# Nanobody replacements against a RelE/StbE family toxin

The target is a type II toxin-antitoxin system mRNA interferase toxin of the RelE/StbE family, from Planctomycetia.

Target sequence: MAKLPNSFRSRNRTTKDFRDLFARLPRRIQELTRSACVLFDADPDHPSLRHHKLDDLKKASHLPDSFSVSITMQYRAIYFVDNNGINVWYWIGTHADCDTFTGKK

Starting nanobody, numbered sequentially along the chain: QVQLVESGGGLVQAGGSLRLSCTASGRTSSIDIMAWFRQAPGKEREFLATVFWDSGSAYYMDSVKGRFTISRDKGKNTVYLQMDSLKPEDTAVYYCTAWEGWPTGEGYWGQGTQVTVSS

Co-folded model of the target and the binder:
Amino acid sequence: MAKLPNSFRSRNRTTKDFRDLFARLPRRIQELTRSACVLFDADPDHPSLRHHKLDDLKKASHLPDSFSVSITMQYRAIYFVDNNGINVWYWIGTHADCDTFTGKK
Amino acid sequence: QVQLVESGGGLVQAGGSLRLSCTASGRTSSIDIMAWFRQAPGKEREFLATVFWDSGSAYYMDSVKGRFTISRDKGKNTVYLQMDSLKPEDTAVYYCTAWEGWPTGEGYWGQGTQVTVSS
Repeated sequence: MAKLPNSFRSRNRTTKDFRDLFARLPRRIQELTRSACVLFDADPDHPSLRHHKLDDLKKASHLPDSFSVSITMQYRAIYFVDNNGINVWYWIGTHADCDTFTGKK
Repeated sequence: QVQLVESGGGLVQAGGSLRLSCTASGRTSSIDIMAWFRQAPGKEREFLATVFWDSGSAYYMDSVKGRFTISRDKGKNTVYLQMDSLKPEDTAVYYCTAWEGWPTGEGYWGQGTQVTVSS
């Protein structure tokens, strides 16, 4: 197996809308979000993240070419990749709200 | 920069216990989270547990919940992983990681410590 690097840089940013949504979450969920981001940065393909690209449904409110990551079984976060390769996190909420946001409901 | 040094690995019989330590040095004042991962031969890295540096709150993956305990000692800049009821499946290289504030900080890895659990 390849040796892990001694350090890595997080290539993530948040939007104001994301930070507003995040601030309204229960404290426990805020902590779990930060923990999931450690996992995402180290191993974005980890199964617990259920990391996947979102379908670009016409009724969806999310941006094109967006990705979803699970925080818990009940919470998800969404990002897109900007022109510089930075992951821009712009939405977080419950699984039910995510289904509405992504046009599944 | 932050350097991480793991210790406490070794050979242990199934049912036994080990305590891993990981000490941070360098510019440690911005550390937000420390965590443990492991990687067994031929398998992908496995996230195990996190501890929040200021609060001491801990979170565990289901695979180790109830058997492993993560904790920290701020005065020693050290995170611990107490591993109880060890099984052969726990055999892996264990890696400590430290992460500066989300979302834009840096993360750091130690070199790893081998844990081998014999049946």

All structures and outcomes here come from computation, not from laboratory measurement.

## 1. Position 108

Does Y to D at position 108 sacrifice binding strength?

Prediction: Yes, strength is sacrificed. Y108, in the binder's CDR3, rests against target S7, and a short, charged side chain may be a poor substitute for its ring. The mutant has no reliable modelled placement, and the starting design remains the parent sequence.

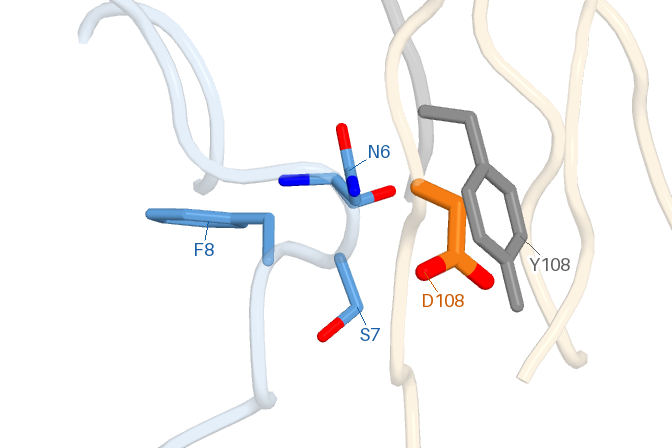
Y to D at position 108 near target N6, S7 and F8, with the old side chain gray, the new one orange and target residues blue. Each close-up shows one of several predicted models, with close polar atoms joined by dashes; some don't hold up in repeat predictions, and the text doesn't count them.

## 2. Positions 32 and 99

Relative to the parent sequence, is a mutant with D to Y at position 32 and W to E at position 99 a tighter or looser binder?

Prediction: Much looser. D32 in CDR1 forms a salt bridge with target R34, while W99 in CDR3 touches target F8 and V38 and hydrogen-bonds to D41. The replacements remove one acid from beside a base and put another near an acid. Either could be responsible, and the mutant's position is uncertain.

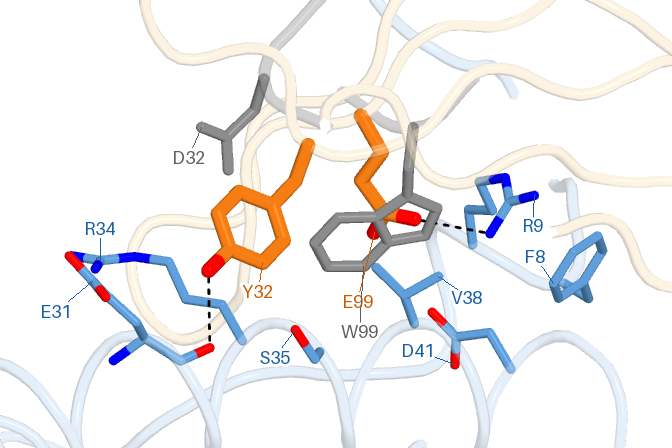
D to Y at position 32 and W to E at position 99, with target F8, R34, V38 and D41.

## 3. Positions 55 and 106

Could you tell me whether S to D at position 55, with E to D at position 106, tends to improve or spoil binding?

Prediction: It tends to spoil it. S55 in CDR2 grazes target E31, which might repel aspartate. E106 in CDR3 lies against target R9, which a shorter acid might miss. Without a dependable modelled complex, both explanations are tentative.

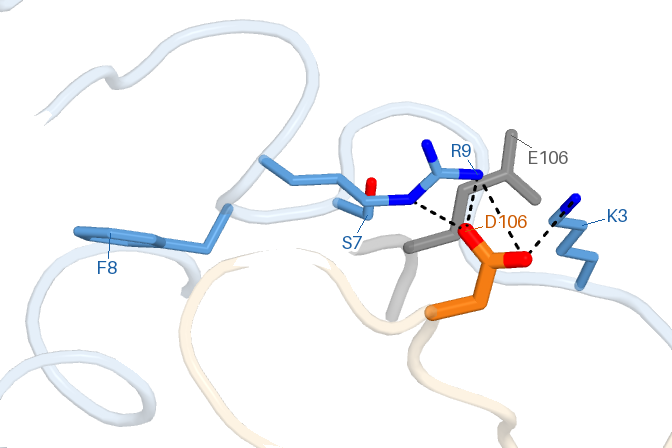
E to D at position 106, with target S7, F8 and R9.

## 4. Position 55

Does S to R at position 55 hurt or help binding?

Prediction: It helps. Where serine hardly reaches target E31, arginine forms a salt bridge with it and also lies against target R27, despite their shared charge. Binder S57 gains a hydrogen bond to E31, while binder W99 loses its bond to target D41. The longer reach and added contacts probably outweigh the costs. This mutant becomes the parent sequence.

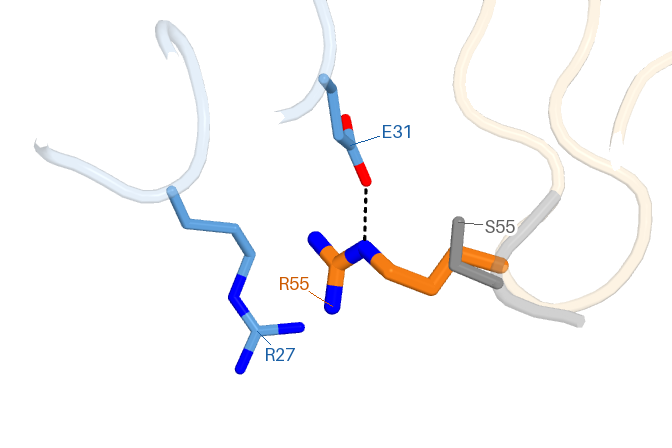
S to R at position 55, with target R27 and E31.

## 5. Positions 55 and 102

Is strength sacrificed by R to A at position 55 together with W to R at position 102?

Prediction: Yes, severely, and no convincing complex emerges. Alanine is too short to reproduce R55's contacts with target R27 and E31. W102 in CDR3 nestles against target T14, F18, C37 and W89, a largely nonpolar patch that probably disfavors a charge. The two effects cannot be separated.

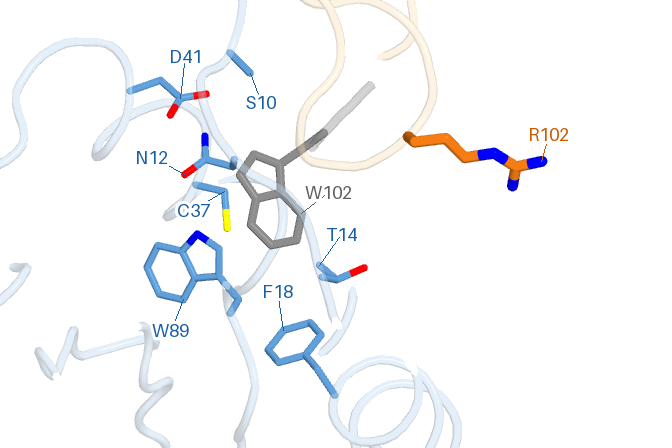
W to R at position 102, overlaid on the parent's pose, with target T14, F18, C37 and W89.

## 6. Position 59

Does Y to R at position 59 give a tighter or looser binder than the parent sequence?

Prediction: Far looser. Y59 in CDR2 lies across target R28, E31 and L32 and hydrogen-bonds to E31. The mutant cannot be placed with confidence, but losing the ring and bringing a positive charge near R28 are plausible causes.

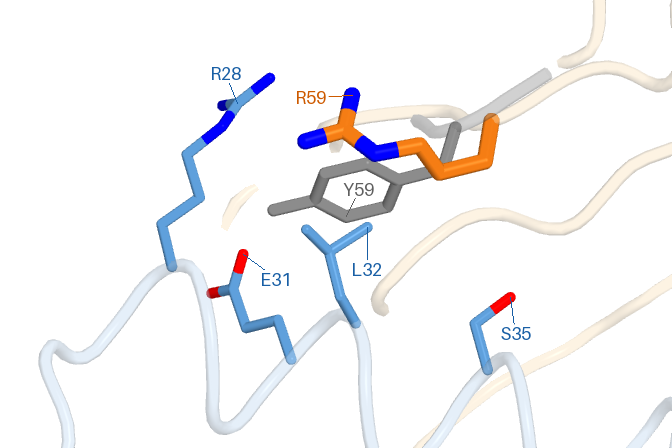
Y to R at position 59, with target R28, E31 and L32.

## 7. Positions 52 and 102

Do F to M at position 52 and W to Y at position 102 tend to improve or spoil binding?

Prediction: They tend to improve it. In CDR2, methionine keeps phenylalanine's contacts with target E31 and R34. Y102 retains target C37 but trades T14, F18 and W89 for T33 and R34. Binder D32 gains a backbone hydrogen bond to R34 and binder T50 meets target V38, while framework R45 and Y95 leave target L4.

The binder may sit better against this helix, though neither replacement can take sole credit. Both enter the parent sequence.

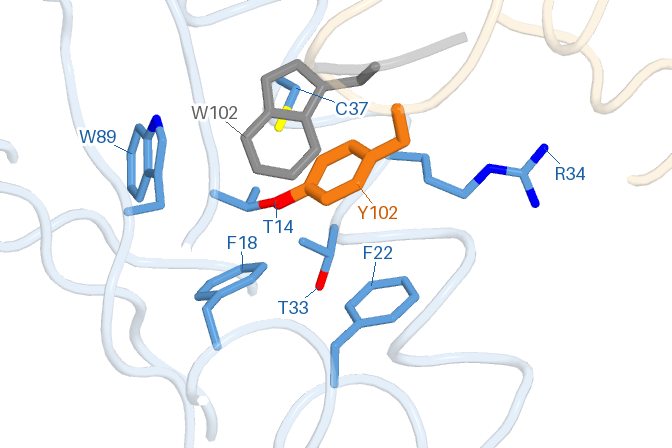
W to Y at position 102, with target F18, T33, R34, C37 and W89.

## 8. Position 55

Would R to S at position 55 hurt or help binding?

Prediction: It hurts greatly. Serine hydrogen-bonds to target E31 but gives up arginine's contact with target R27. Binder D32 loses its backbone bond to target R34, and binder I33 and W99 lose target V38 and D41, respectively. R55 has no salt bridge in this parent, so its value may also lie in how its long side chain seats the binder.

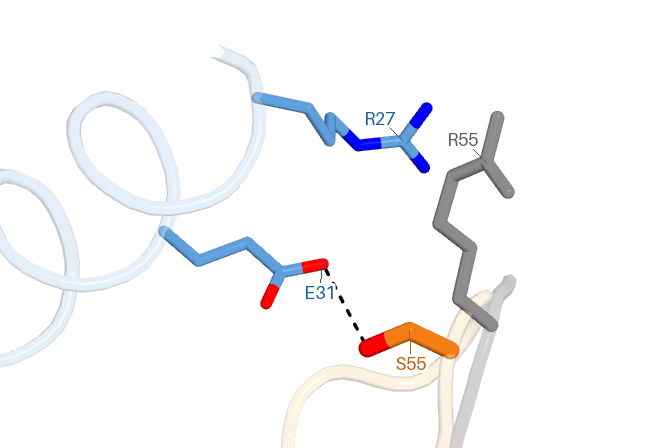
R to S at position 55, with target R27 and E31.

## 9. Positions 57 and 99

Do S to N at position 57 and W to R at position 99 sacrifice strength?

Prediction: Yes, a great deal. In the parent sequence, S57 in CDR2 hydrogen-bonds to target E31, and W99 touches target F8, V38 and D41. The mutant has no trustworthy placement, so contacts cannot show which replacement matters.

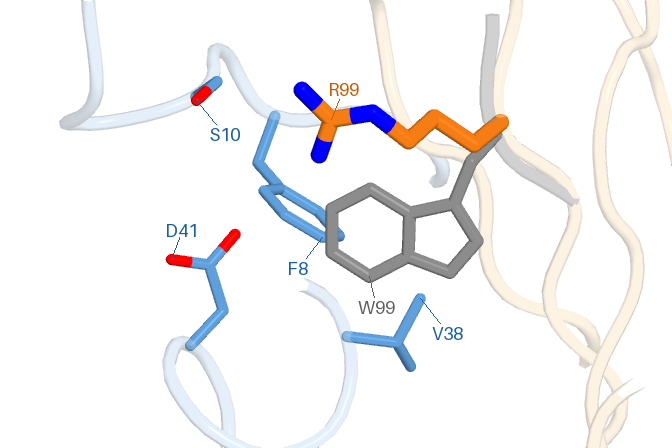
W to R at position 99, overlaid on the parent's pose, with target F8, V38 and D41.

## 10. Position 57

With only S to N at position 57, is binding tighter or looser than in the parent sequence?

Prediction: Much looser, again with an uncertain complex. This replacement alone is enough to cause a large loss in this parent. Asparagine, like serine, can donate a hydrogen bond to target E31, so the known contacts leave the result unexplained.

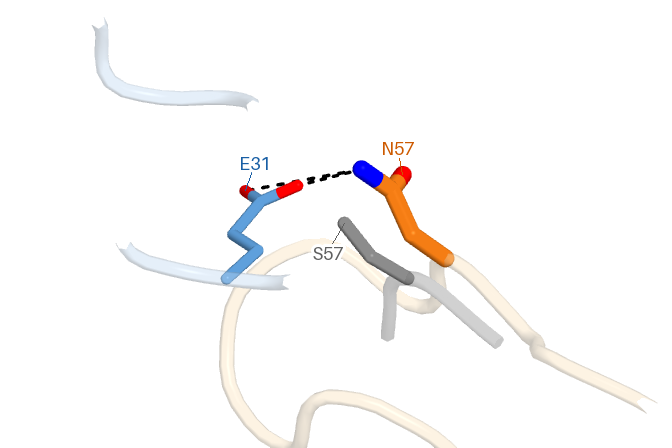
S to N at position 57, with target E31.

## 11. Positions 99 and 102

Could you say whether W to R at position 99, with Y to W at position 102, tends to improve or spoil binding?

Prediction: It tends to improve it. R99 keeps target F8 but lets go of V38 and D41. W102 holds tyrosine's contacts with target T33, R34 and C37 and adds F18 and F22. Binder M52 gains target S35 and binder Y95 regains target L4, while contacts with target V38 and H46 lapse elsewhere.

The larger ring may fill the aromatic patch better, but its effect is not isolated. Both replacements join the parent sequence.

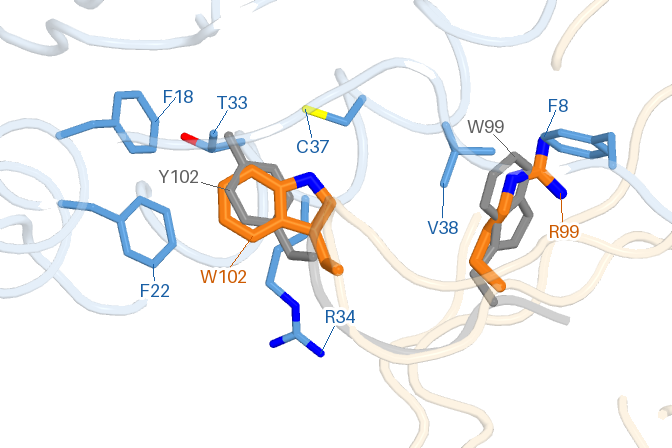
W to R at position 99 and Y to W at position 102, with target F8, F18, F22, R34 and C37.

## 12. Positions 57 and 59

Does pairing S to N at position 57 with Y to N at position 59 hurt or help binding?

Prediction: It hurts. N57 keeps the hydrogen bond to target E31 and adds packing there. N59 still touches target L32 but loses tyrosine's bond and packing with E31, and binder M52 leaves target S35. The missing ring is a plausible cause, though not tested alone.

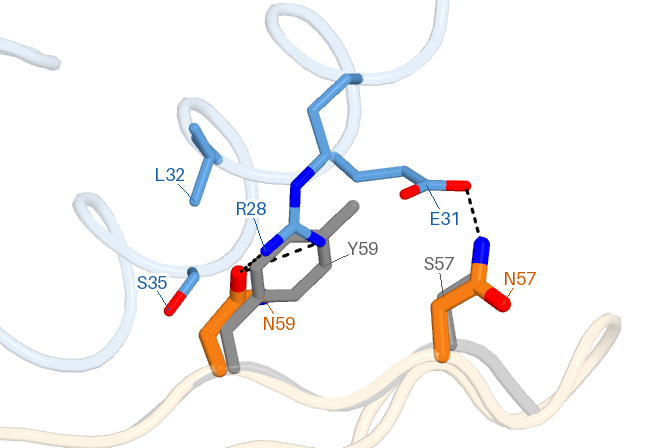
S to N at position 57 and Y to N at position 59, with target E31, L32 and S35.

## 13. Positions 33 and 57

Is strength sacrificed by I to L at position 33 plus S to N at position 57?

Prediction: No, strength is roughly preserved, and the parent sequence stays. In CDR1, leucine meets target R34 and V38 just as the similarly nonpolar isoleucine does. N57 again bonds to target E31, and framework F47 and M61 regain target V38 and H46, respectively. The effect of N57 apparently depends on the surrounding sequence.

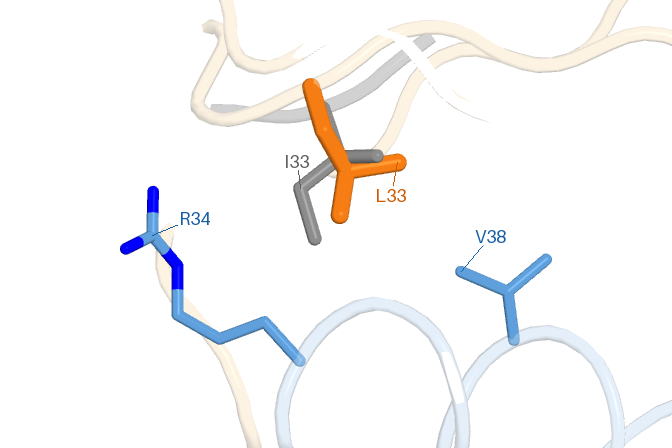
I to L at position 33, with target R34 and V38.

## 14. Positions 55 and 99

Against the parent sequence, do R to S at position 55 and R to F at position 99 make a tighter or looser binder?

Prediction: Looser. S55 swaps arginine's salt bridge with target E31 for a hydrogen bond and loses target R27. F99 adds target C37, V38 and D41 to the F8 contact, but binder W102 shifts from target F18, F22 and T33 toward N12, D41 and W89. Either that shift or the loss of R55 could outweigh the new packing.

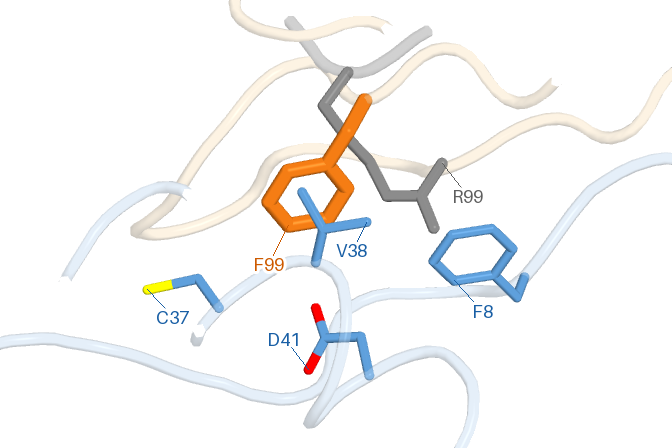
R to F at position 99, with target F8, C37, V38 and D41.

## 15. Position 107

Does G to T at position 107 tend to improve or spoil binding?

Prediction: It spoils it badly. G107 in CDR3 forms a backbone-to-backbone hydrogen bond with target F8. A branched side chain may crowd this close approach or restrict the loop's shape, though the mutant's placement is too uncertain to confirm either.

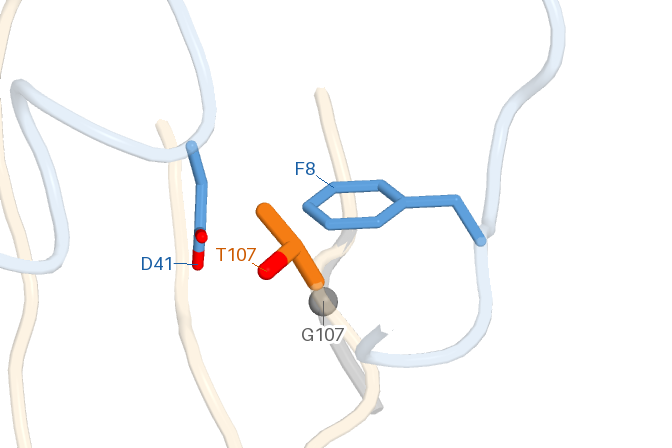
G to T at position 107, overlaid on the parent's pose, with target F8 and D41.

## 16. Positions 106 and 108

Do E to M at position 106 and Y to F at position 108 hurt or help binding?

Prediction: They hurt greatly, leaving no reliable complex. E106 only brushes target F8 and R9, and Y108 rests on target S7. Both replacements remove polar groups, but these modest contacts do not explain so large a loss.

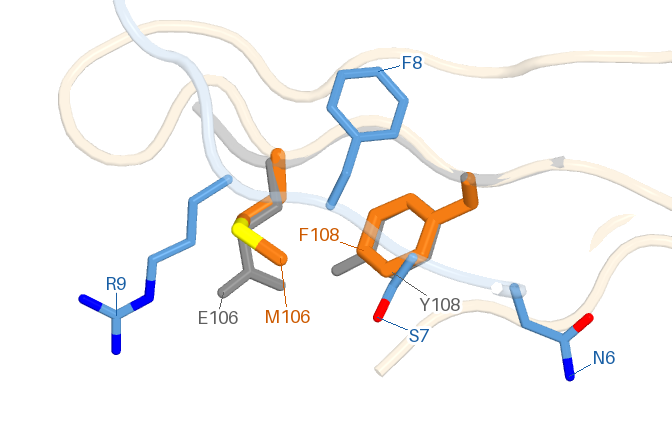
E to M at position 106 and Y to F at position 108, overlaid on the parent's pose, with target S7, F8 and R9.

## What this target wants from a binder

The best design is mutant 11, which has a confidently modelled interface and is predicted to bind far better than the start. It carries F to M at position 52, S to R at position 55 and W to R at position 99.

Final sequence: QVQLVESGGGLVQAGGSLRLSCTASGRTSSIDIMAWFRQAPGKEREFLATVMWDRGSAYYMDSVKGRFTISRDKGKNTVYLQMDSLKPEDTAVYYCTAREGWPTGEGYWGQGTQVTVSS

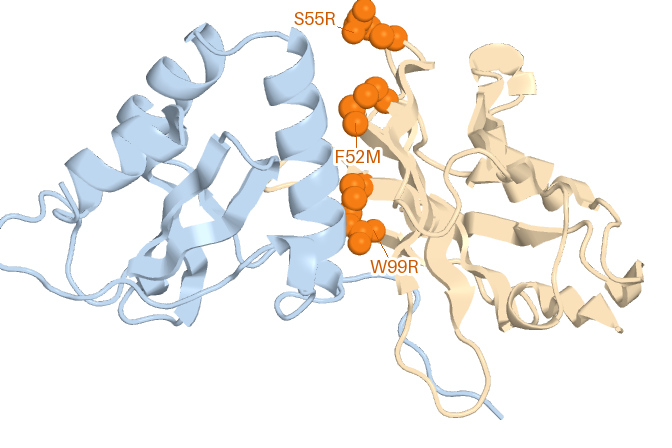
The final complex, with the target pale blue, the binder pale orange and side chains that differ from the start as orange spheres.

Around target E31, the predictions favor a long, basic R55, an aromatic, hydrogen-bonding Y59 and a small, polar S57, where asparagine is tolerated only in some settings. Along the same helix, binder D32 supplies an acid for target R34, while M52 and either isoleucine or leucine at position 33 provide nonpolar packing.

In CDR3, they favor an aromatic residue at position 102, with tryptophan reaching target F18 and F22 in the best design. Position 99 accommodates tryptophan or arginine against target F8. G107 and framework W109 pair through their backbones with the target's N-terminal loop, and Y108 rests on target S7.

The predictions argue against serine at position 55, arginine at 59, threonine at 107 and aspartate at 108. Acids at 55 or 99, arginine at 102 and replacements of D32 or E106 also look risky, though each appears only alongside another change.